The target was a nonstructural protein from an unclassified member of the Microviridae, and the sequence used may represent a single domain. The site comprised a helix with its neighbouring strands and loops, and the binder was a 115-residue nanobody.

Target sequence: MKFLYSVKDSKAGCFVSFVVGDSDSVIQRGFISSMLGDSDLSNFPQDFDLYCLGSVNPITGFLEPLITPRLICSGFDAKSLALNLVSSAAASGLHQAGGVSSTPEEGV

Starting nanobody sequence: QVQLVESGGGLVQAGGSLRLSCAASGFTSPILNWYWYRQAPGKEREWVAAIFVFSGSTEYADSVKGRFTISRDNAKNTVYLQMNSLKPEDTAVYYCYVFSSGGYWGQGTQVTVSA

The two are predicted to dock like this:
């Protein structure tokens, strides 16, 4: 089962940036990382929130909307978390912007 | 099986241009951040550029700003690095790194810039 995620722009009154995924935490991490660039999202994080809108069945193509969009992460919280990650990386002196973690093993 | 394949590296004279590609395949989760890193002989791997999917924004290391451009093609699940005005100091192995369900590295492509 997959889910439809989107960012709501409260000033424009609309949803933007639609993504299909299967993990709230993975999608949230991507939203947090996007706060590191220079954009309307990163400059006005209070205006943008990440939601789950419903389910997508990858076998049948059936869409099932949530009765109410479910908040995953506020833009304000995402910006705060992103800034904490940058501050920690800068203090360690090990890695540049964009972050580097352990490399996953490639399949054999 | 998850794969990242870099291509487009090679030998070029200073002032020249190259375009690197990184094609992703086998990912079941969306790729939300794309990065280029590079490593010169005897040096630590350094970040070069990033593109963030939710904002569409790009960021660059100071050493490459104005010369390099990161872009992506969603339909091909591919990120590019357009490198212009190349300098001998840009000589390195260039690595693609992506964030999806976790962090994944490509195998790298060699870029050599001759004086």
């Amino acid at each position: 089962m997959k889910f439809l995620y989107s960012v709501k722009d409260s000033k424009a009154g609309c949803f933007v940036s639609f993504v299909v995924g299967d993990s709230d935490s993975v999608i949230q991490r991507g939203f947090i990382s996007s706060m590191l660039g220079d954009s309307d999202l990163s400059n006005f994080p209070q205006d943008f929130d990440l939601y789950c809108l419903g389910s997508v069945n990858p076998i049948t193509g059936f869409l099932e909307p949530l009765i109410t969009p479910r908040l995953i992460c506020s833009g304000f919280d995402a910006k705060s978390l992103a800034l904490n990650l940058v501050s920690s990386a800068a203090a360690s002196g090990l890695h540049q912007a964009g972050g580097v973690s352990s490399t996953p093993e490639e399949g054999v | 099986q998850v794969q990242l394949v870099e291509s487009g590296g090679g030998l070029v004279q200073a002032g020249g241009s190259l375009r690197l590609s990184c094609a992703a395949s086998g990912f079941t989760s969306p790729i939300l951040n794309w990065y280029w890193y590079r490593q010169a002989p005897g040096k630590e791997r350094e970040w070069v550029a990033a593109i963030f999917v939710f904002s569409g924004s790009t960021e660059y290391a100071d050493s490459v700003k104005g010369r390099f451009t990161i872009s992506r093609d969603n339909a091909k699940n591919t990120v590019y690095l357009q490198m212009n005005s190349l300098k001998p100091e840009d000589t390195a192995v260039y690595y693609c790194y992506v964030f999806s369900s976790g962090g994944y590295w490509g195998q790298g492509t060699q870029v050599t810039v001759s004086a």

Residues were numbered sequentially along each chain, not by an antibody scheme. All structures and binding changes were computational predictions, and none was measured in the laboratory.

In the starting model, the nanobody's CDR1 loop formed hydrogen bonds to target K2, D22 and S33 and lay against V19 and the helix around I27. From CDR2, F54 sat in a largely hydrophobic pocket that included target V7, V19, I27, F31 and L50, while nearby residues followed the target from S33 to G37. In CDR3, F99 rested on target R29. Each mutant carried replacements in the nanobody and was compared with the baseline, the best design up to that point.

Mutant S29Y/L32F lowered predicted affinity. In CDR1, S29 had hydrogen-bonded to target D22, and L32 had rested on helix residues V26, I27 and G30. The mutant could not be placed reliably, so its contacts were unknown. Either aromatic ring may have been too bulky, and the starting design remained the baseline.

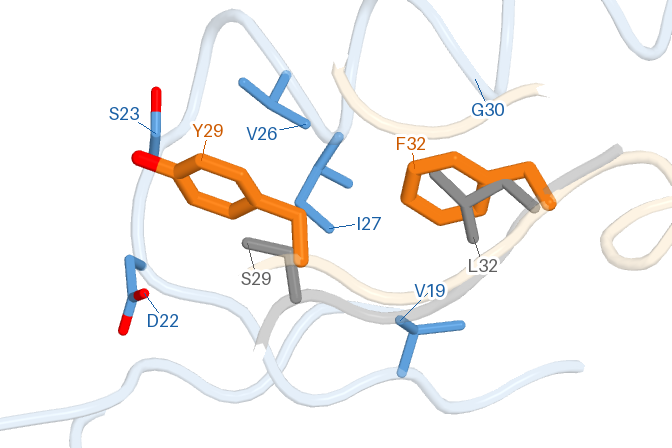
S29Y/L32F near target D22, V26, I27 and G30, with old side chains in gray, new ones in orange and target residues in blue. Here and below, any dashes link polar atoms that lie close in one sampled model; some don't hold up in repeat predictions, and the text doesn't count them.

Mutant F52Y/V53T/G103Y made the modelled interaction much stronger and became the baseline. In CDR2, Y52 kept the phenylalanine's contacts with target S33 and S34 and also reached L36, while T53, like the valine before it, made only marginal contact. In CDR3, Y103 grazed target R29 and E106 where glycine had made no lasting contact, and F99 gained packing against V26. The added reach of Y52 was a plausible contributor, but this mutant did not separate the replacements.

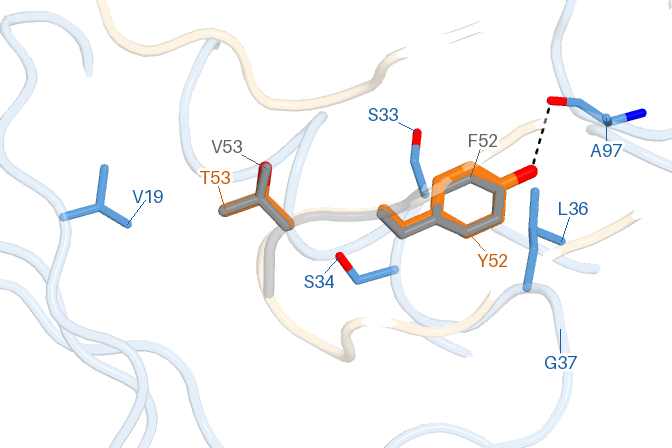
F52Y and V53T beside target V19, S33, S34 and L36.

With E59R/Y104K, predicted affinity rose, and both replacements were carried forward. R59 in CDR2 lay against target L36 and G37, as the glutamate had, and CDR3 position 104 made no persistent contact before or after. The binder shifted on the target. A more positive charge might have suited a site containing D22 and D38, but the contacts did not explain the gain.

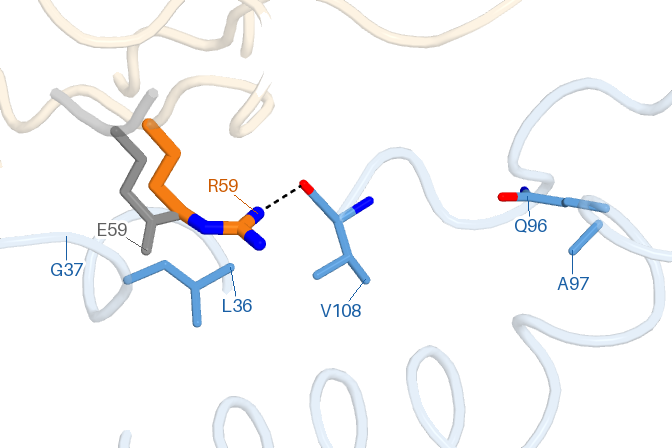
E59R next to target L36 and G37.

Mutant S29G/L32P/Y35R weakened the modelled interaction greatly, yielded no dependable binding mode and was discarded. Glycine removed the hydroxyl that had bonded to target D22, while proline took away the leucine lying on the helix and constrained the CDR1 backbone. Y35 had only brushed target G107 and V108, so the first two changes seemed the likelier causes.

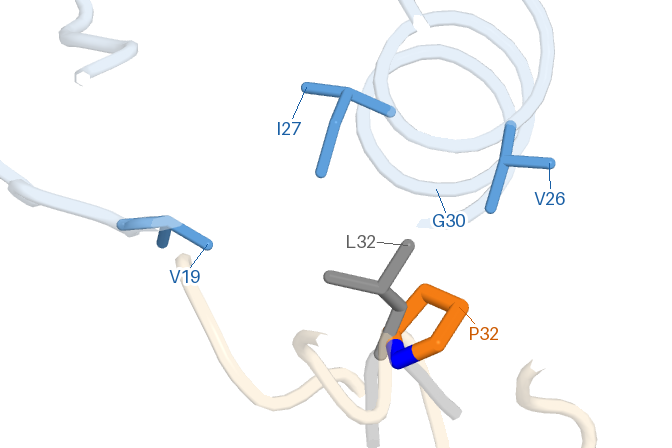
L32P near target V26, I27 and G30, with the mutant superimposed on the baseline pose.

Mutant P30G raised predicted affinity and became the baseline. The CDR1 proline had lain against target V19, V20 and G21, whereas glycine formed a main-chain hydrogen bond with strand residue V20. Unlike proline, glycine has an amide hydrogen and a flexible backbone, which probably helped the loop pair with the strand. Nanobody S29 also gained a hydrogen bond to target K2, T28 traded its backbone bond to K2 for a side-chain one, and F54 gained packing against S17.

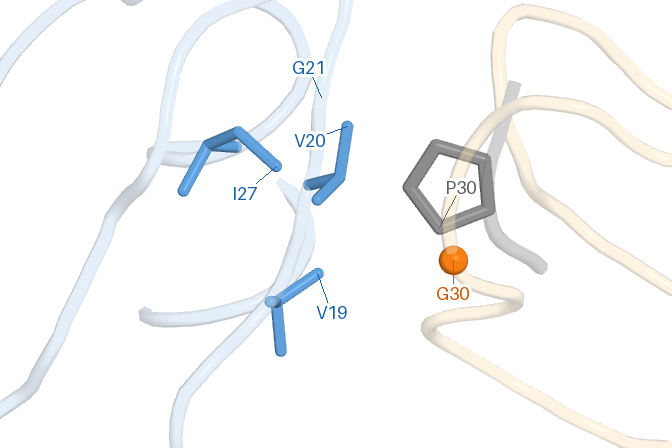
P30G alongside target V19, V20, G21 and I27.

For N33W/S57I, predicted affinity fell sharply, and the baseline was kept. N33 in CDR1 had hydrogen-bonded to target S33, and S57 in CDR2 had bonded to the backbone of L36 while resting on G37. The mutant's position was too uncertain to interpret. Larger, hydrophobic side chains were presumably poor substitutes at these close polar contacts.

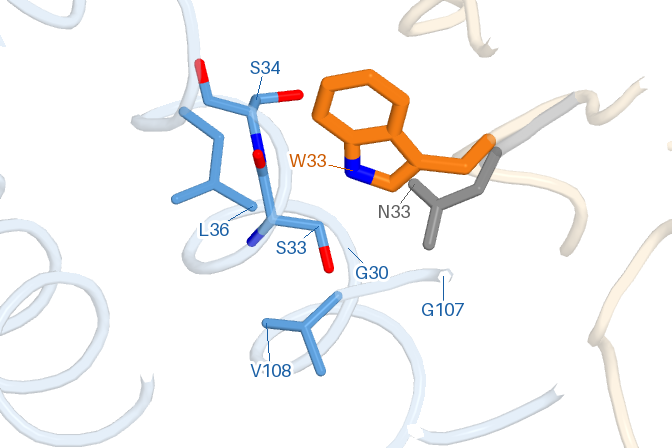
N33W near target S33, S34 and L36, with the mutant overlaid on the baseline pose.

Mutant S29H gave a much weaker modelled interaction and was not retained. The serine's hydrogen bonds to target K2 and D22 disappeared, and the main-chain bond with V20 passed from nanobody G30 to H29. Nanobody T28 and S101 lost their bonds to K2 and D22, respectively. New packing of F27 on target K2 and of L32 on V19 did not compensate. This single replacement suggested that a small hydroxyl side chain held CDR1 in register with the strand.

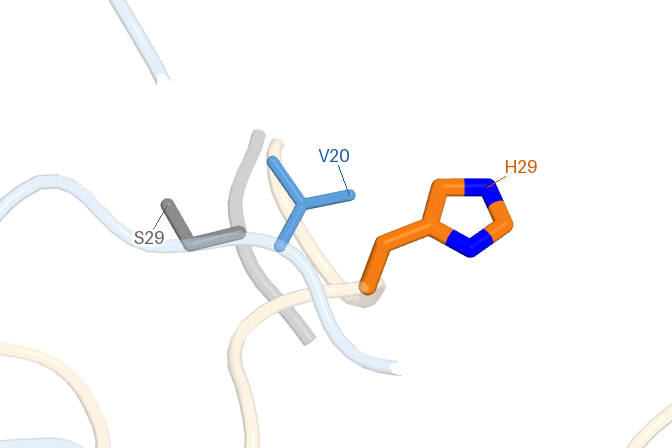
S29H at target V20, with the baseline binder superimposed on the mutant's pose.

Mutant Y52F caused a large fall in predicted affinity, leaving the baseline unchanged. Y52 had covered target S33, S34 and L36, and removing only its hydroxyl left no reliable pose. This supported a role for F52Y in the earlier gain. No hydrogen bond had been assigned to the hydroxyl, however, so the contacts did not fully explain its importance.

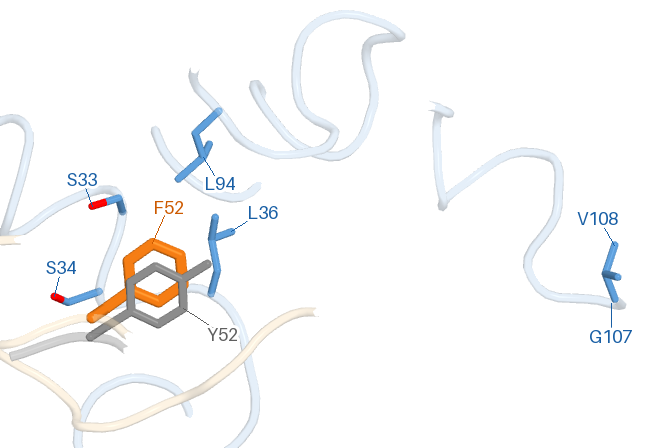
Y52F beside target S33, S34 and L36.

Mutant Y52A/R59W/F99Q made the modelled interaction far weaker and was set aside without a credible complex. Alanine removed the ring covering target S33, S34 and L36, tryptophan replaced the flexible, charged side chain beside L36 and G37, and glutamine removed the aromatic surface on V26 and R29. Given the Y52F result, the loss of the tyrosine might have been enough.

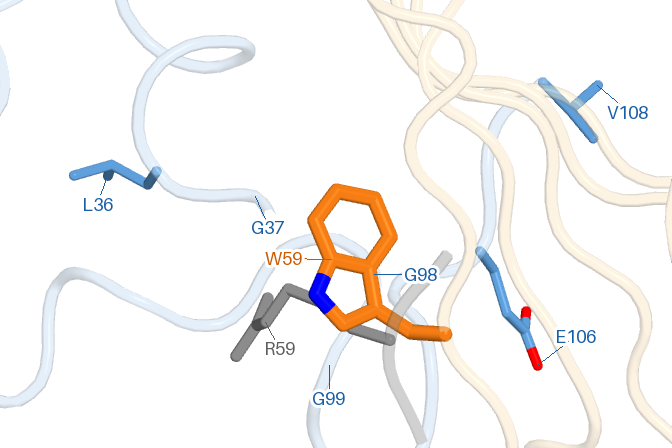
R59W next to target L36 and G37.

With N33D/S55N, predicted affinity dropped steeply, no well-defined pose emerged, and the baseline stood. Aspartate put a charge where N33 had hydrogen-bonded to target S33. S55 in CDR2 had bonded to the backbone of target S34 and fitted against S34 and L41, possibly leaving too little room for asparagine. Staying polar was evidently not sufficient for at least one of these positions.

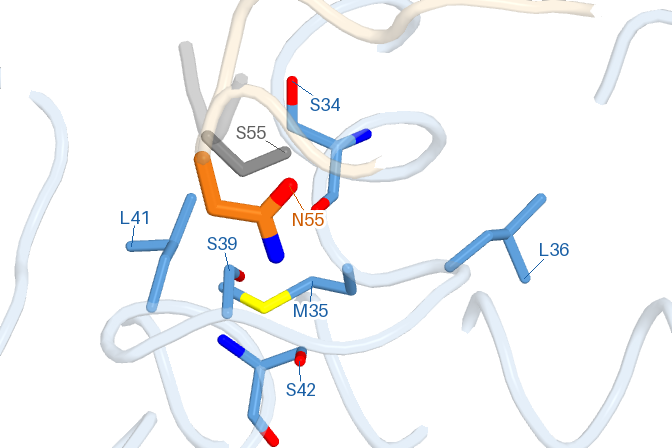
S55N near target S34 and L41, with the mutant overlaid on the baseline pose.

Mutant S57L/R59K also weakened the modelled interaction considerably and was dropped, its placement unresolved. Leucine could not reproduce the serine's hydrogen bond to the backbone of target L36, while lysine preserved the positive charge beside L36 and G37. As with N33W/S57I, the result was consistent with a need for serine at position 57, although neither mutant isolated it.

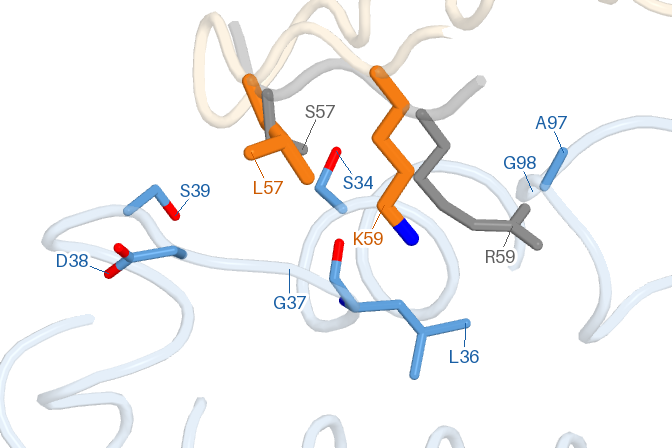
S57L/R59K along target L36, G37 and D38.

For Y52K/F54I/Y103L, predicted affinity fell a long way, and the baseline was retained. The mutant had no trustworthy pose. It lacked the Y52 ring over target S33, S34 and L36, and the shorter, branched isoleucine probably filled the F54 pocket poorly. Y103 had only skimmed target R29, making its replacement a less likely cause.

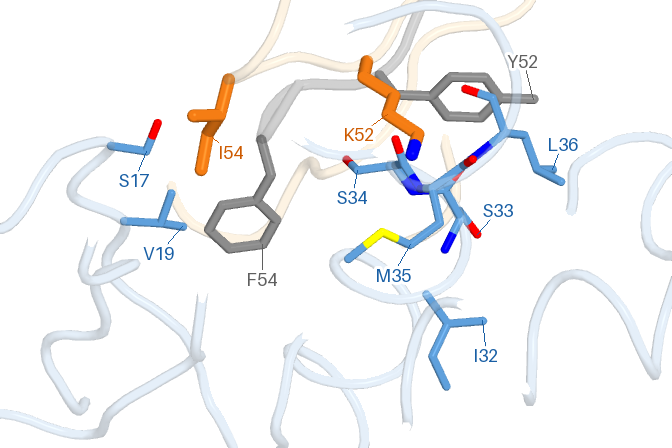
Y52K and F54I near target S17, V19, S33, S34 and L36, with the mutant superimposed on the baseline pose.

Mutant L32I/S101R/Y103F produced a far weaker modelled interaction and was not kept. I32 touched target G30 but no longer V26 or I27, suggesting that leucine's shape fitted the helix better. R101 in CDR3 still lay against target D22 but lost the serine's hydrogen bond, despite offering an opposite charge. Closer packing of F103 on target R29 did not offset these changes, and F54 lost its packing on S17.

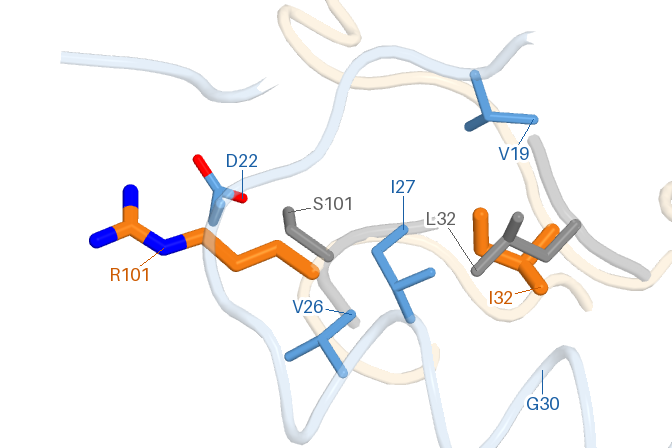
L32I and S101R near target D22, V26, I27 and G30.

Mutant N33S/F54L reduced predicted affinity, so the baseline was unchanged. The shorter serine at position 33 hardly reached target S33 and lost the hydrogen bond. L54 kept contact with target V7, S17 and F31 and formed backbone bonds to S17 and S34, but lost V19, I27, G30 and L50, while nanobody L32 picked up V19. Leucine thus appeared able to occupy the pocket without filling it.

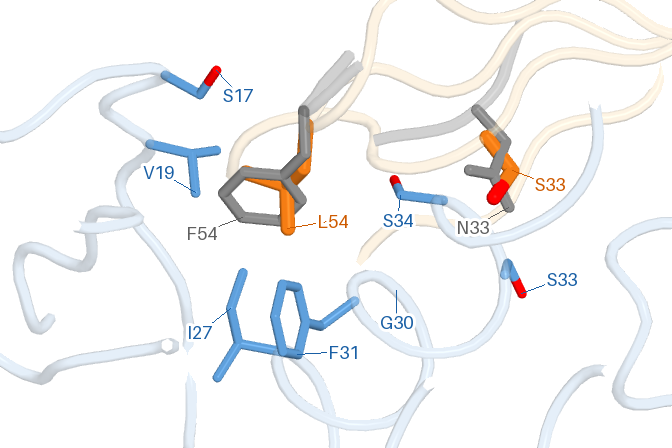
N33S/F54L with target S17, V19, I27, F31, S33 and S34.

With T28S/S29V/F54W, the modelled interaction became much weaker, no convincing pose was found, and the mutant was discarded. Serine retained a hydroxyl where T28 had bonded to target K2, but valine could not make the S29 side-chain bonds to K2 and D22. Tryptophan may also have been too large for the pocket between target V7, V19 and F31.

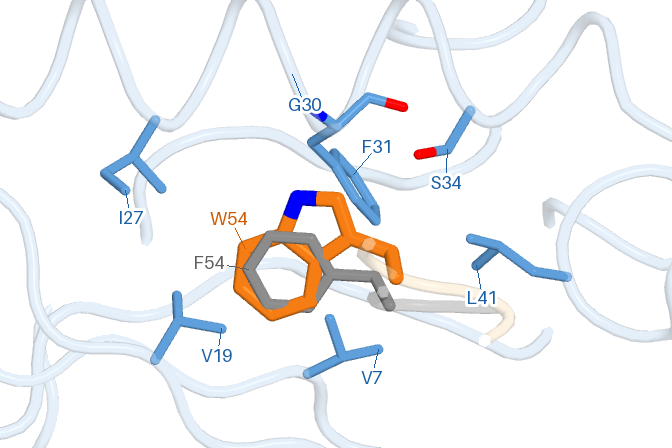
F54W among target V7, V19, I27 and F31.

Mutant Y35R/F54N cut predicted affinity heavily and was not carried forward. Its position on the target was uncertain. Asparagine placed a small polar amide where phenylalanine had met target V7, V19, I27, F31 and L50, a likely mismatch. Y35 had made only slight contact with target G107 and V108, although harm from the arginine could not be excluded.

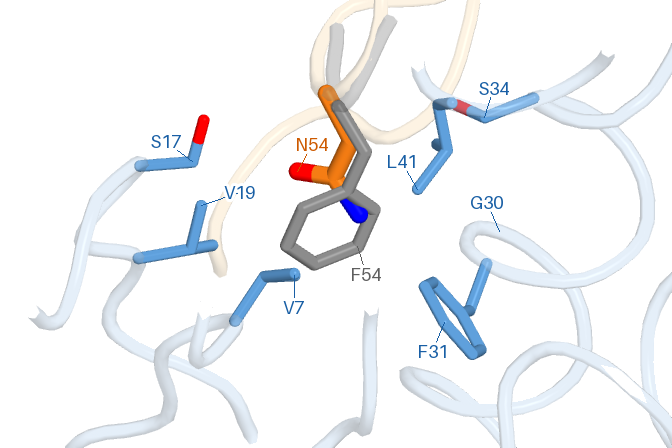
F54N near target V7, V19 and F31, with the mutant overlaid on the baseline pose.

Mutant Y52L greatly weakened the modelled interaction, and the baseline stayed. Leucine lacked both the ring and the hydroxyl of the tyrosine spanning target S33, S34 and L36, and no reliable complex was obtained. Together with Y52F, this indicated that hydrophobic bulk alone was insufficient there.

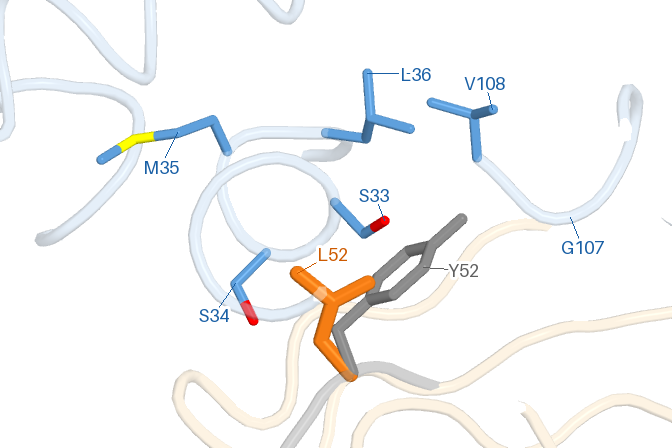
Y52L beside target S33, S34 and L36, with the mutant superimposed on the baseline pose.

The best design overall was P30G/F52Y/V53T/E59R/G103Y/Y104K. Its interface was modelled with confidence, and its predicted affinity was far higher than that of the starting nanobody.

Final nanobody sequence: QVQLVESGGGLVQAGGSLRLSCAASGFTSGILNWYWYRQAPGKEREWVAAIYTFSGSTRYADSVKGRFTISRDNAKNTVYLQMNSLKPEDTAVYYCYVFSSGYKWGQGTQVTVSA

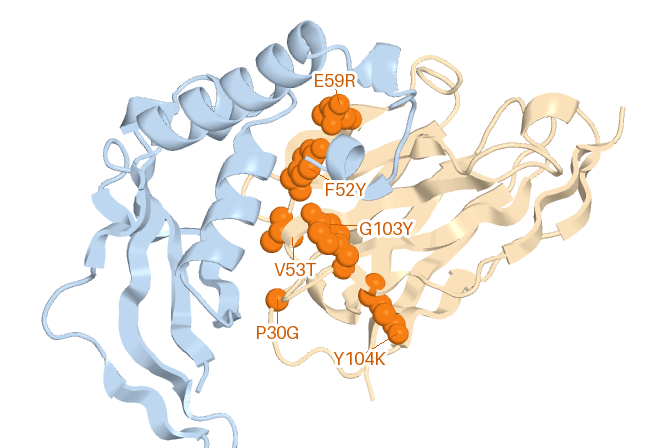
The final complex, with the target in pale blue, the nanobody in pale orange and side chains differing from the start as orange spheres.

Overall, the predictions favored close-fitting hydrophobic residues surrounded by small hydrogen-bonding ones. Single replacements gave the clearest support for three nanobody residues: S29 bonding to target K2 and D22, G30 pairing with the backbone of V20, and Y52 covering S33, S34 and L36. Combined replacements pointed less directly to phenylalanine at 54 for the hydrophobic pocket, leucine at 32 for the helix, asparagine at 33, and serines at 55, 57 and 101 for the target's S34 backbone, L36 backbone and D22, respectively. T28 on target K2, R59 on L36 and G37, and F99 on V26 and R29 completed the interface, though their separate contributions were not established. The predictions disfavored proline at 30, histidine at 29, and phenylalanine or leucine at 52. More tentatively, they argued against enlarging the interface serines or changing the size or polarity of the side chain at 54.